The target was a bacterial oxidoreductase.

Target sequence: MGWFRRKSASRNSDSLSTQELQHLEQFSRTRRGVEAYTEPQTNVTAMTVVLIAHDGEWTRRRVGSHKQAAQLAERLAIPIYEVAAAGYPPRMREWTRRQKERKAV

Starting binder, a minibinder of 79 residues: QEPPLSPEDEELVEEYLSMPPEELLRFMRSRGGGRSEEVHREAYEAVKAKDRERLRRLMRKPQYRNFMRWFRRNYPEFF

Predicted complex (target, then binder):
């Protein structure tokens, strides 16, 4: 009889699953002008990659490292930037605002 | 002596030399008018100056090559 603690959550939450990779690939393939941005890891959050399309639509996933994010961007043939150096493009904020307005009934 | 660029990348350099540099500036502004990315600015300055060798140097750097290929593929109307 074992008393094993759960150990897999950190690995699964810090790396892209096959389904997550397929989602990001589909997002990039079906939208124009997709670029990648990395958000740095903090003491309380994992590193993330954000894909942002021409119209500002975006999707975000956790990644295990900047290297994994760079490998993803190379696979998708898209540029990659660091939010700390580049800032978020304003079109992302505008997209988010438009989505909030559409949901406000 | 640097190895030559691929024929496809040499053609891309010529396409950038022929495009109006204000199209790159318009693209940079269409991203929402915020911060310019260093990559976009460096490409714009090389095109504005008609500087083939500067564009070739940029093309040899993976980040710039990836941007230049990506822009041509996604925004062919600016060429």
């Amino acid at each position: 009889m074992g008393w094993f603690r759960r150990k897999s959550a950190s690995r699964n939450s810090d790396s892209l699953s096959t389904q997550e990779l397929q989602h990001l690939e589909q997002f990039s393939r079906t939208r124009r002008g997709v670029e990648a941005y990395t958000e740095p890891q903090t003491n309380v959050t994992a590193m993330t990659v954000v894909l942002i399309a021409h119209d500002g639509e975006w999707t975000r996933r956790r990644v295990g490292s900047h290297k994994q994010a760079a490998q993803l961007a190379e696979r998708l043939a898209i540029p990659i930037y660091e939010v700390a150096a580049a800032g978020y493009p304003p079109r992302m904020r505008e997209w988010t605002r438009r989505q909030k307005e559409r949901k406000a009934v | 002596q640097e190895p030559p660029l691929s024929p496809e990348d040499e053609e891309l350099v010529e396409e950038y030399l022929s495009m109006p540099p204000e199209e790159l500036l318009r693209f940079m502004r269409s991203r929402g008018g915020g911060r310019s990315e260093e990559v976009h600015r460096e490409a714009y300055e090389a095109v504005k100056a008609k500087d083939r060798e500067r564009l070739r140097r940029l093309m040899r750097k993976p980040q710039y090559r990836n941007f230049m290929r990506w822009f041509r593929r996604n925004y062919p109307e600016f060429f």

Every structure and effect described here comes from computational prediction, and none has been confirmed by experiment.

## Round 1: N66E

We began in the binder's fifth helix with N66E. The asparagine only grazed the target's I78 and P79. The design ranked worse. Glutamate found no lasting partner, and a charge was probably a poor match for those nonpolar side chains.

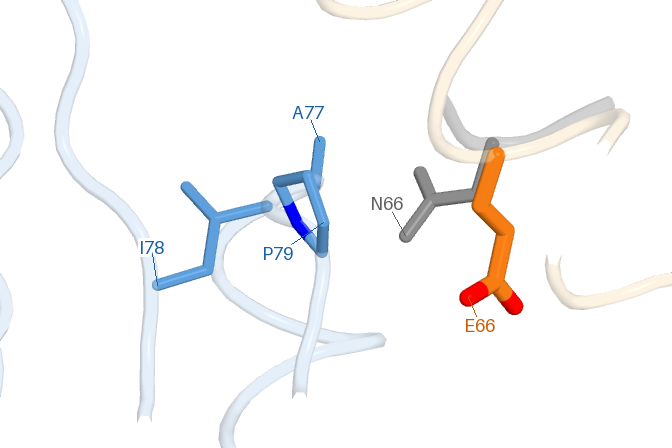
N66E near target A77, I78 and P79, with the old side chain in gray, the new one in orange and the target's residues in blue. Dashes in these pictures mark polar contacts in a single prediction; some don't hold up in repeat predictions, and the text doesn't count them.

## Round 2: N74Q

Further along that helix came N74Q. The asparagine lay against target G33 and hydrogen-bonded to its backbone, while its own backbone bonded to target R32. Predicted affinity was essentially unchanged. Glutamine lost the close fit against G33 but kept the hydrogen bonds, which may have been what mattered.

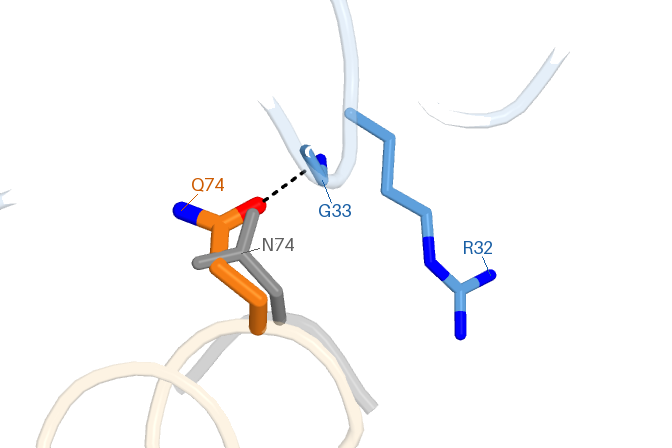
N74Q beside target R32 and G33.

## Round 3: W70F

The edit W70F replaced a tryptophan that spread across the target's G33, V34, E35, I78 and P79 and hydrogen-bonded to the V34 backbone. The predicted effect was negative. Phenylalanine no longer reached V34 or I78, and it has no ring NH to donate a hydrogen bond. Both the size and the donor of tryptophan were likely useful.

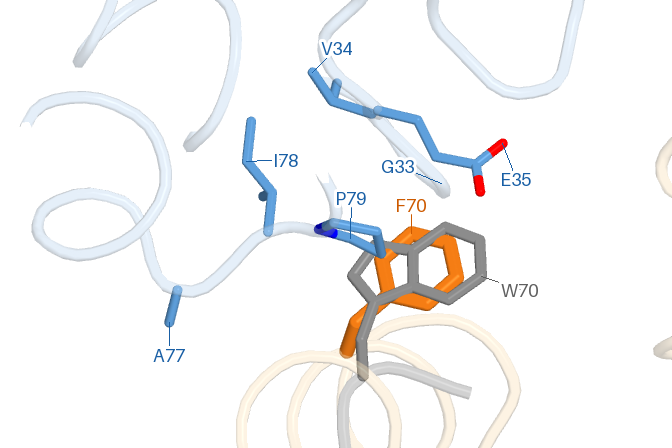
W70F among target G33, V34, E35, A77, I78 and P79.

## Round 4: R31I

In the second helix we had R31I. This arginine formed a salt bridge with target E35, though it also sat near the like charge of target R91. The variant ranked far worse. No binding arrangement could be predicted with confidence, so we cannot separate the loss of the bridge from a poor fit of the branched isoleucine.

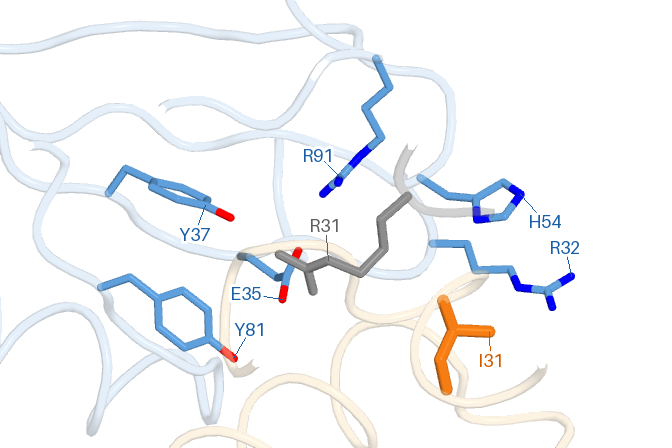
R31I, with the variant laid onto the earlier design's pose, near target R32, E35, Y37, H54, Y81 and R91.

## Round 5: E37R

Next, E37R reversed the charge of a binder loop residue that had no regular contact with the target. Predicted affinity increased, and this became the parent sequence. The arginine hydrogen-bonded to target Y37 and rested against target Y81. Its long, flexible side chain, tipped with hydrogen-bond donors, seemed well suited to these tyrosines on the target's strands.

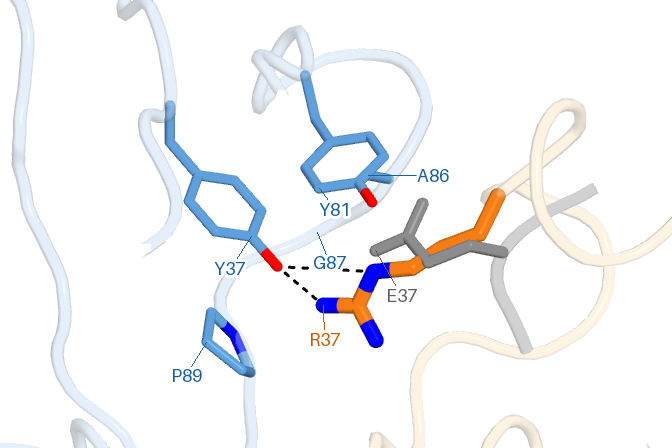
E37R with target Y37, Y81, A86, G87 and P89.

## Round 6: N66I

We returned to the fifth helix with N66I. In the current parent sequence, the asparagine touched target A77 and hydrogen-bonded to the backbone of target I78. The design ranked better, and the edit was carried forward. Isoleucine settled against the target's E74, A77, I78 and P79. Covering this largely nonpolar patch apparently outweighed the lost hydrogen bond.

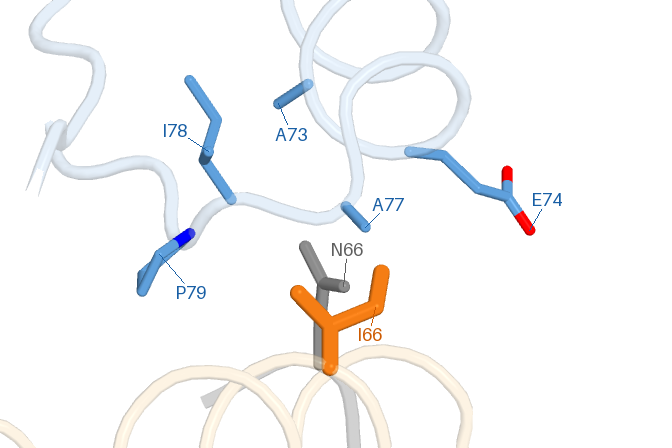
N66I against target A73, E74, A77, I78 and P79.

## Round 7: I66F

The edit I66F put an aromatic ring in place of the isoleucine that met target E74, A77, I78 and P79. Predicted affinity decreased sharply. Phenylalanine managed only a glancing contact with I78. Being hydrophobic was evidently not enough, and the large, rigid ring probably had the wrong shape for the patch.

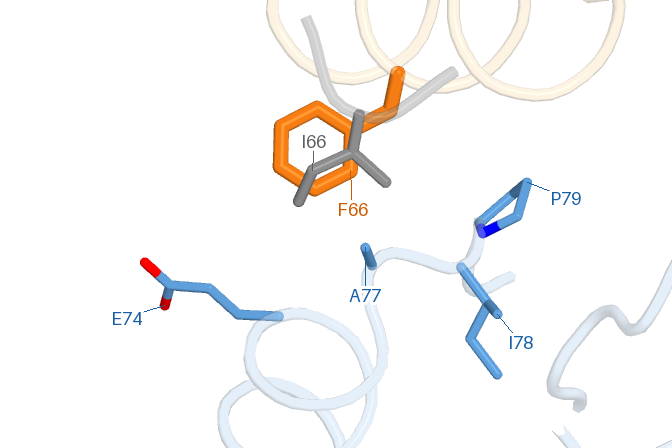
I66F beside target E74, A77, I78 and P79.

## Round 8: R35Q

Back in the binder's loop, R35Q changed an arginine that just brushed target A85. The predicted effect was neutral, and the parent sequence stayed as it was. Glutamine lightly touched target A85 and A86, suggesting that the positive charge contributed little at this stage.

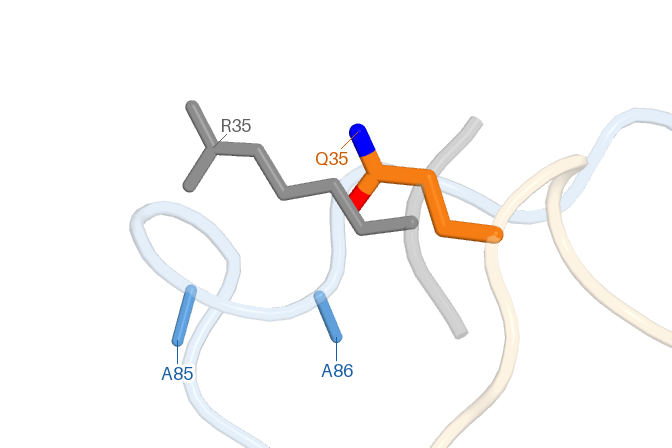
R35Q near target A85 and A86, with the old binder laid onto the new pose.

## Round 9: G33A

With G33A, a methyl group was added to a binder loop glycine that skimmed target A86. The design ranked about level with the parent sequence, and the edit was not kept. Alanine made the same faint contact, so there seemed to be room for a methyl but little to gain from it.

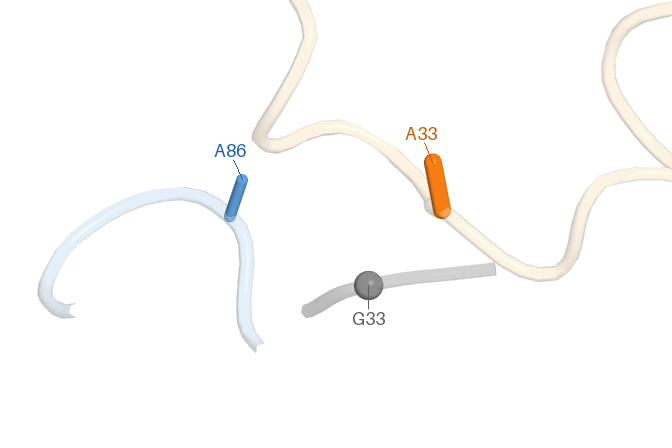
G33A next to target A86.

## Round 10: R31S, G32S and M68L

This round combined R31S and G32S in the second helix with M68L in the fifth. Binder R31 had bridged to target E35 while lying close to target R91; binder G32 and M68 had no consistent target partners. The predicted effect was positive, and all three edits entered the parent sequence.

Binder S31 lightly touched the target's E35, P89, P90 and R91, binder S32 grazed P90, and L68 stayed off the interface. Meanwhile, binder R37 took up a salt bridge with E35. One reading is that E35 kept a partner while the repulsion from R91 eased, but no single edit can be given the credit.

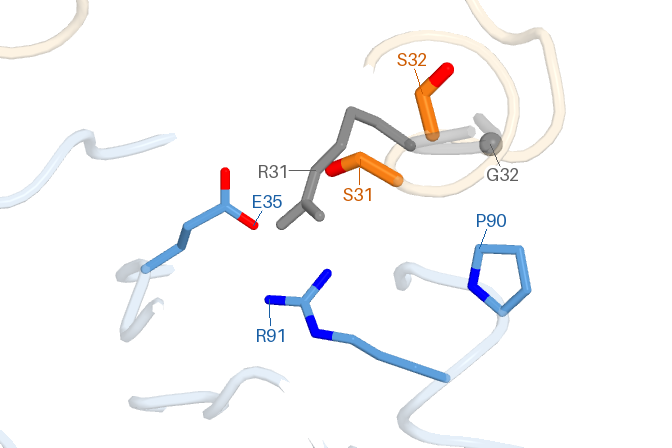
R31S and G32S near target E35, P90 and R91.

## Round 11: S32K, F67D and R73Y

Then came S32K, F67D and R73Y together. Binder S32 had brushed target P90, F67 had skimmed target P79 and Y81, and R73 had hydrogen-bonded to the backbone of target A77. This combination ranked far worse.

The binder shifted on the target. Its Y73 lost hold, and its R37 gave up the bridge to target E35 and the bond to target Y37, although binder R35 now met target Y81. The new lysine lay near target E35, P89 and R91, and the aspartate stayed beside P79 and Y81. Lost bonds and poorly placed charges could each have contributed.

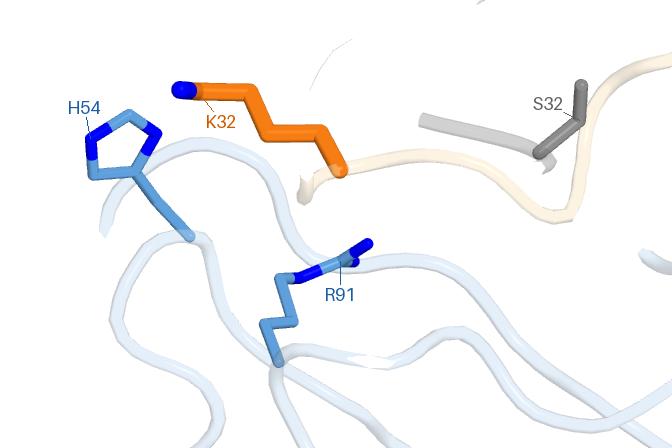
S32K with target H54 and R91, the old binder laid onto the new pose.

## Round 12: R35Y

By the time of R35Y, the binder's arginine was lying along target A86 and G87. Predicted affinity decreased. Tyrosine made no persistent contact, and a new hydrogen bond from the backbone of binder S31 to target R91 did not compensate. A stiff ring may follow this target loop less easily than flexible arginine or glutamine.

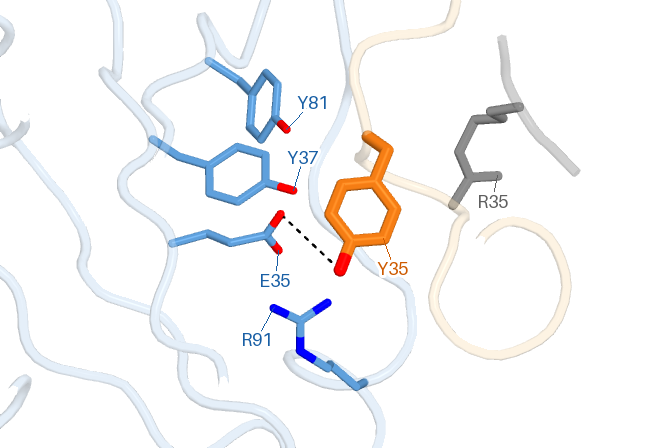
R35Y with target E35, Y37, Y81 and R91, the old binder laid onto the new pose.

## Round 13: R37Y

The edit R37Y removed the binder arginine that bridged to target E35, hydrogen-bonded to target Y37 and leaned on both target Y37 and Y81. The ranking hardly moved, and the parent sequence was retained.

The new tyrosine did not engage the target, and as the binder repositioned, its H40 lost a hydrogen bond to target Y81. However, binder S31 now pressed against target P90 and bonded through its backbone to target R91, while binder R35 met target Y37. These gains may have balanced the losses.

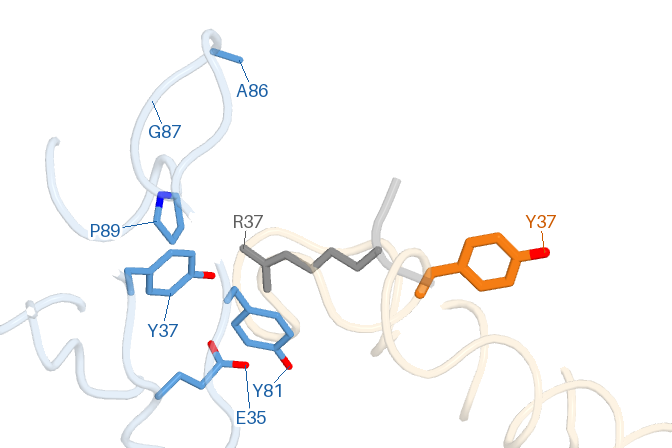
R37Y among target E35, Y37, Y81, A86, G87 and P89.

## Round 14: G33T

We revisited the binder's loop glycine with G33T. It now lay in slight contact with target P90. The predicted effect was negative. Threonine gained a hydrogen bond to the backbone of target A86, so the contacts do not explain the result. Perhaps branching strained a loop that had tolerated alanine.

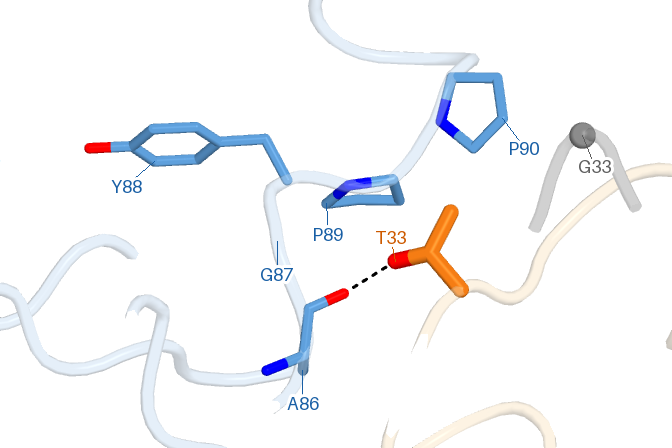
G33T beside target A86, G87, Y88, P89 and P90, with the old binder laid onto the new pose.

## Round 15: S31T, I66T and N74Q

Here the edits were S31T, I66T and N74Q. Binder S31 had grazed target E35 and P89 through R91, I66 had covered target E74 and A77 through P79, and N74 had bonded to target R32 and G33. The design ranked worse.

Binder T31 made only light contacts, T66 retained just target I78, and Q74 held target G33 but lost R32. The bridge from binder R37 to target E35 also disappeared. Since N74Q alone had been neutral on an earlier parent sequence, the threonines were the likelier cause, though neither was tested alone.

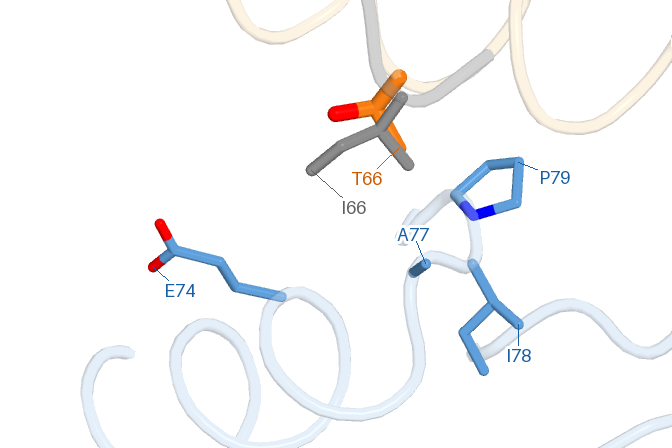
I66T beside target E74, A77, I78 and P79.

## Round 16: R35P, P62A and W70F

Another set joined R35P, P62A and W70F. Binder R35 had rested on target A86 and G87, P62 had no stable partner, and W70 had spanned target G33 through E35, I78 and P79. Predicted affinity decreased.

Binder P35 sat against target A85 and A86, A62 remained unengaged, and binder S32 gained contact with A86 and a bond to the target's G87 backbone. But F70 again let go of target V34 and I78. That edit had been unfavorable alone and plausibly contributed here.

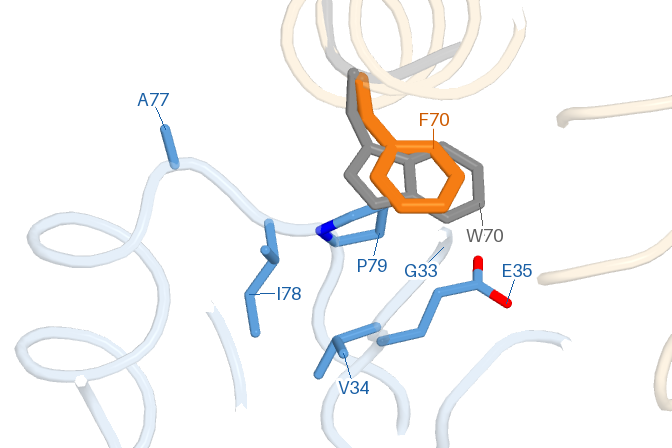
W70F with target G33, V34, E35, A77, I78 and P79.

## Round 17: S18A, R37E and I66N

In this round, S18A in the first helix accompanied the reversions R37E and I66N. Binder S18 had been off the interface, R37 had engaged target E35, Y37 and Y81, and I66 had covered the patch around target I78. The predicted effect was strongly negative.

Neither A18 nor E37 held on to the target, and N66 only brushed I78. Undoing two individually favorable edits was the likely cause, and glutamate may also have been repelled by target E35.

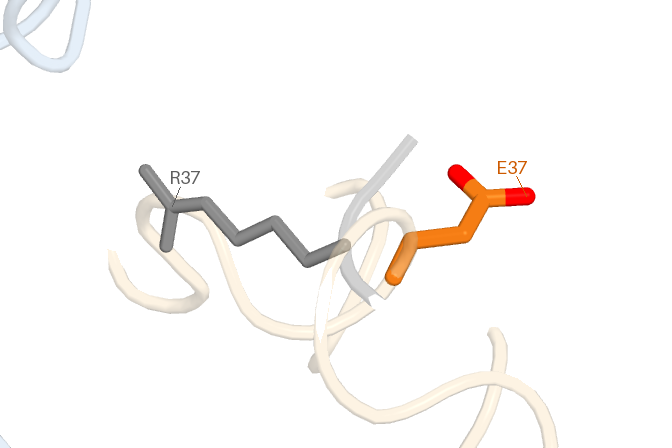
R37E, with the old binder laid onto the new pose and no target residue close enough to be drawn.

## What the predictions favored

The best design was the parent sequence from round 10, carrying R31S, G32S, E37R, N66I and M68L. It ranked far better than the start, and its interface was predicted with confidence.

Final sequence: QEPPLSPEDEELVEEYLSMPPEELLRFMRSSSGGRSREVHREAYEAVKAKDRERLRRLMRKPQYRIFLRWFRRNYPEFF

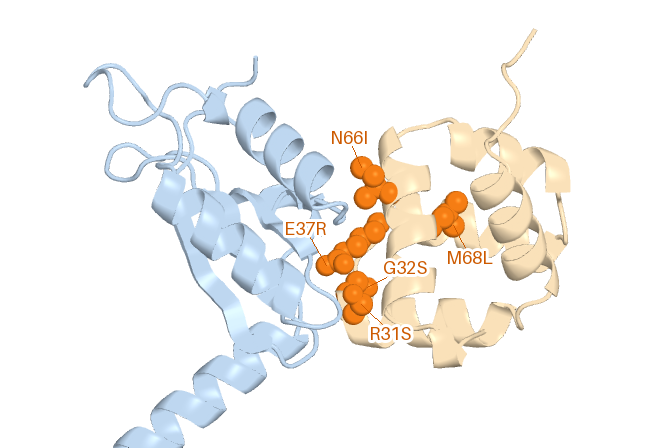
The whole final complex, with the target in pale blue, the binder in pale orange and the side chains that differ from the start as orange spheres.

So what did this target want? In the binder's fifth helix, the predictions favored a compact, branched hydrophobe at 66, with isoleucine covering the patch around target I78 and P79. At 70 they favored tryptophan, for its broad ring and its bond to the target's V34 backbone. Position 74 accepted either amide side chain against target G33. Around these, binder R73 bonded to the target's A77 backbone, Y75 to target H54, and E77 paired with target R32, although none of these three was tested alone.

Across the interface, arginine was favored over glutamate at binder position 37, where it reached target E35, Y37 and Y81, though tyrosine ranked similarly with a shifted binder. Binder H40, never edited, also bonded to Y81. Glycine or alanine suited binder position 33, and a flexible polar side chain suited 35. Serines at binder 31 and 32 were favored only as part of a combination.

Among binder substitutions, the predictions argued against glutamate, asparagine or phenylalanine at 66, a smaller ring at 70, isoleucine at 31, threonine at 33, tyrosine at 35 and glutamate at 37.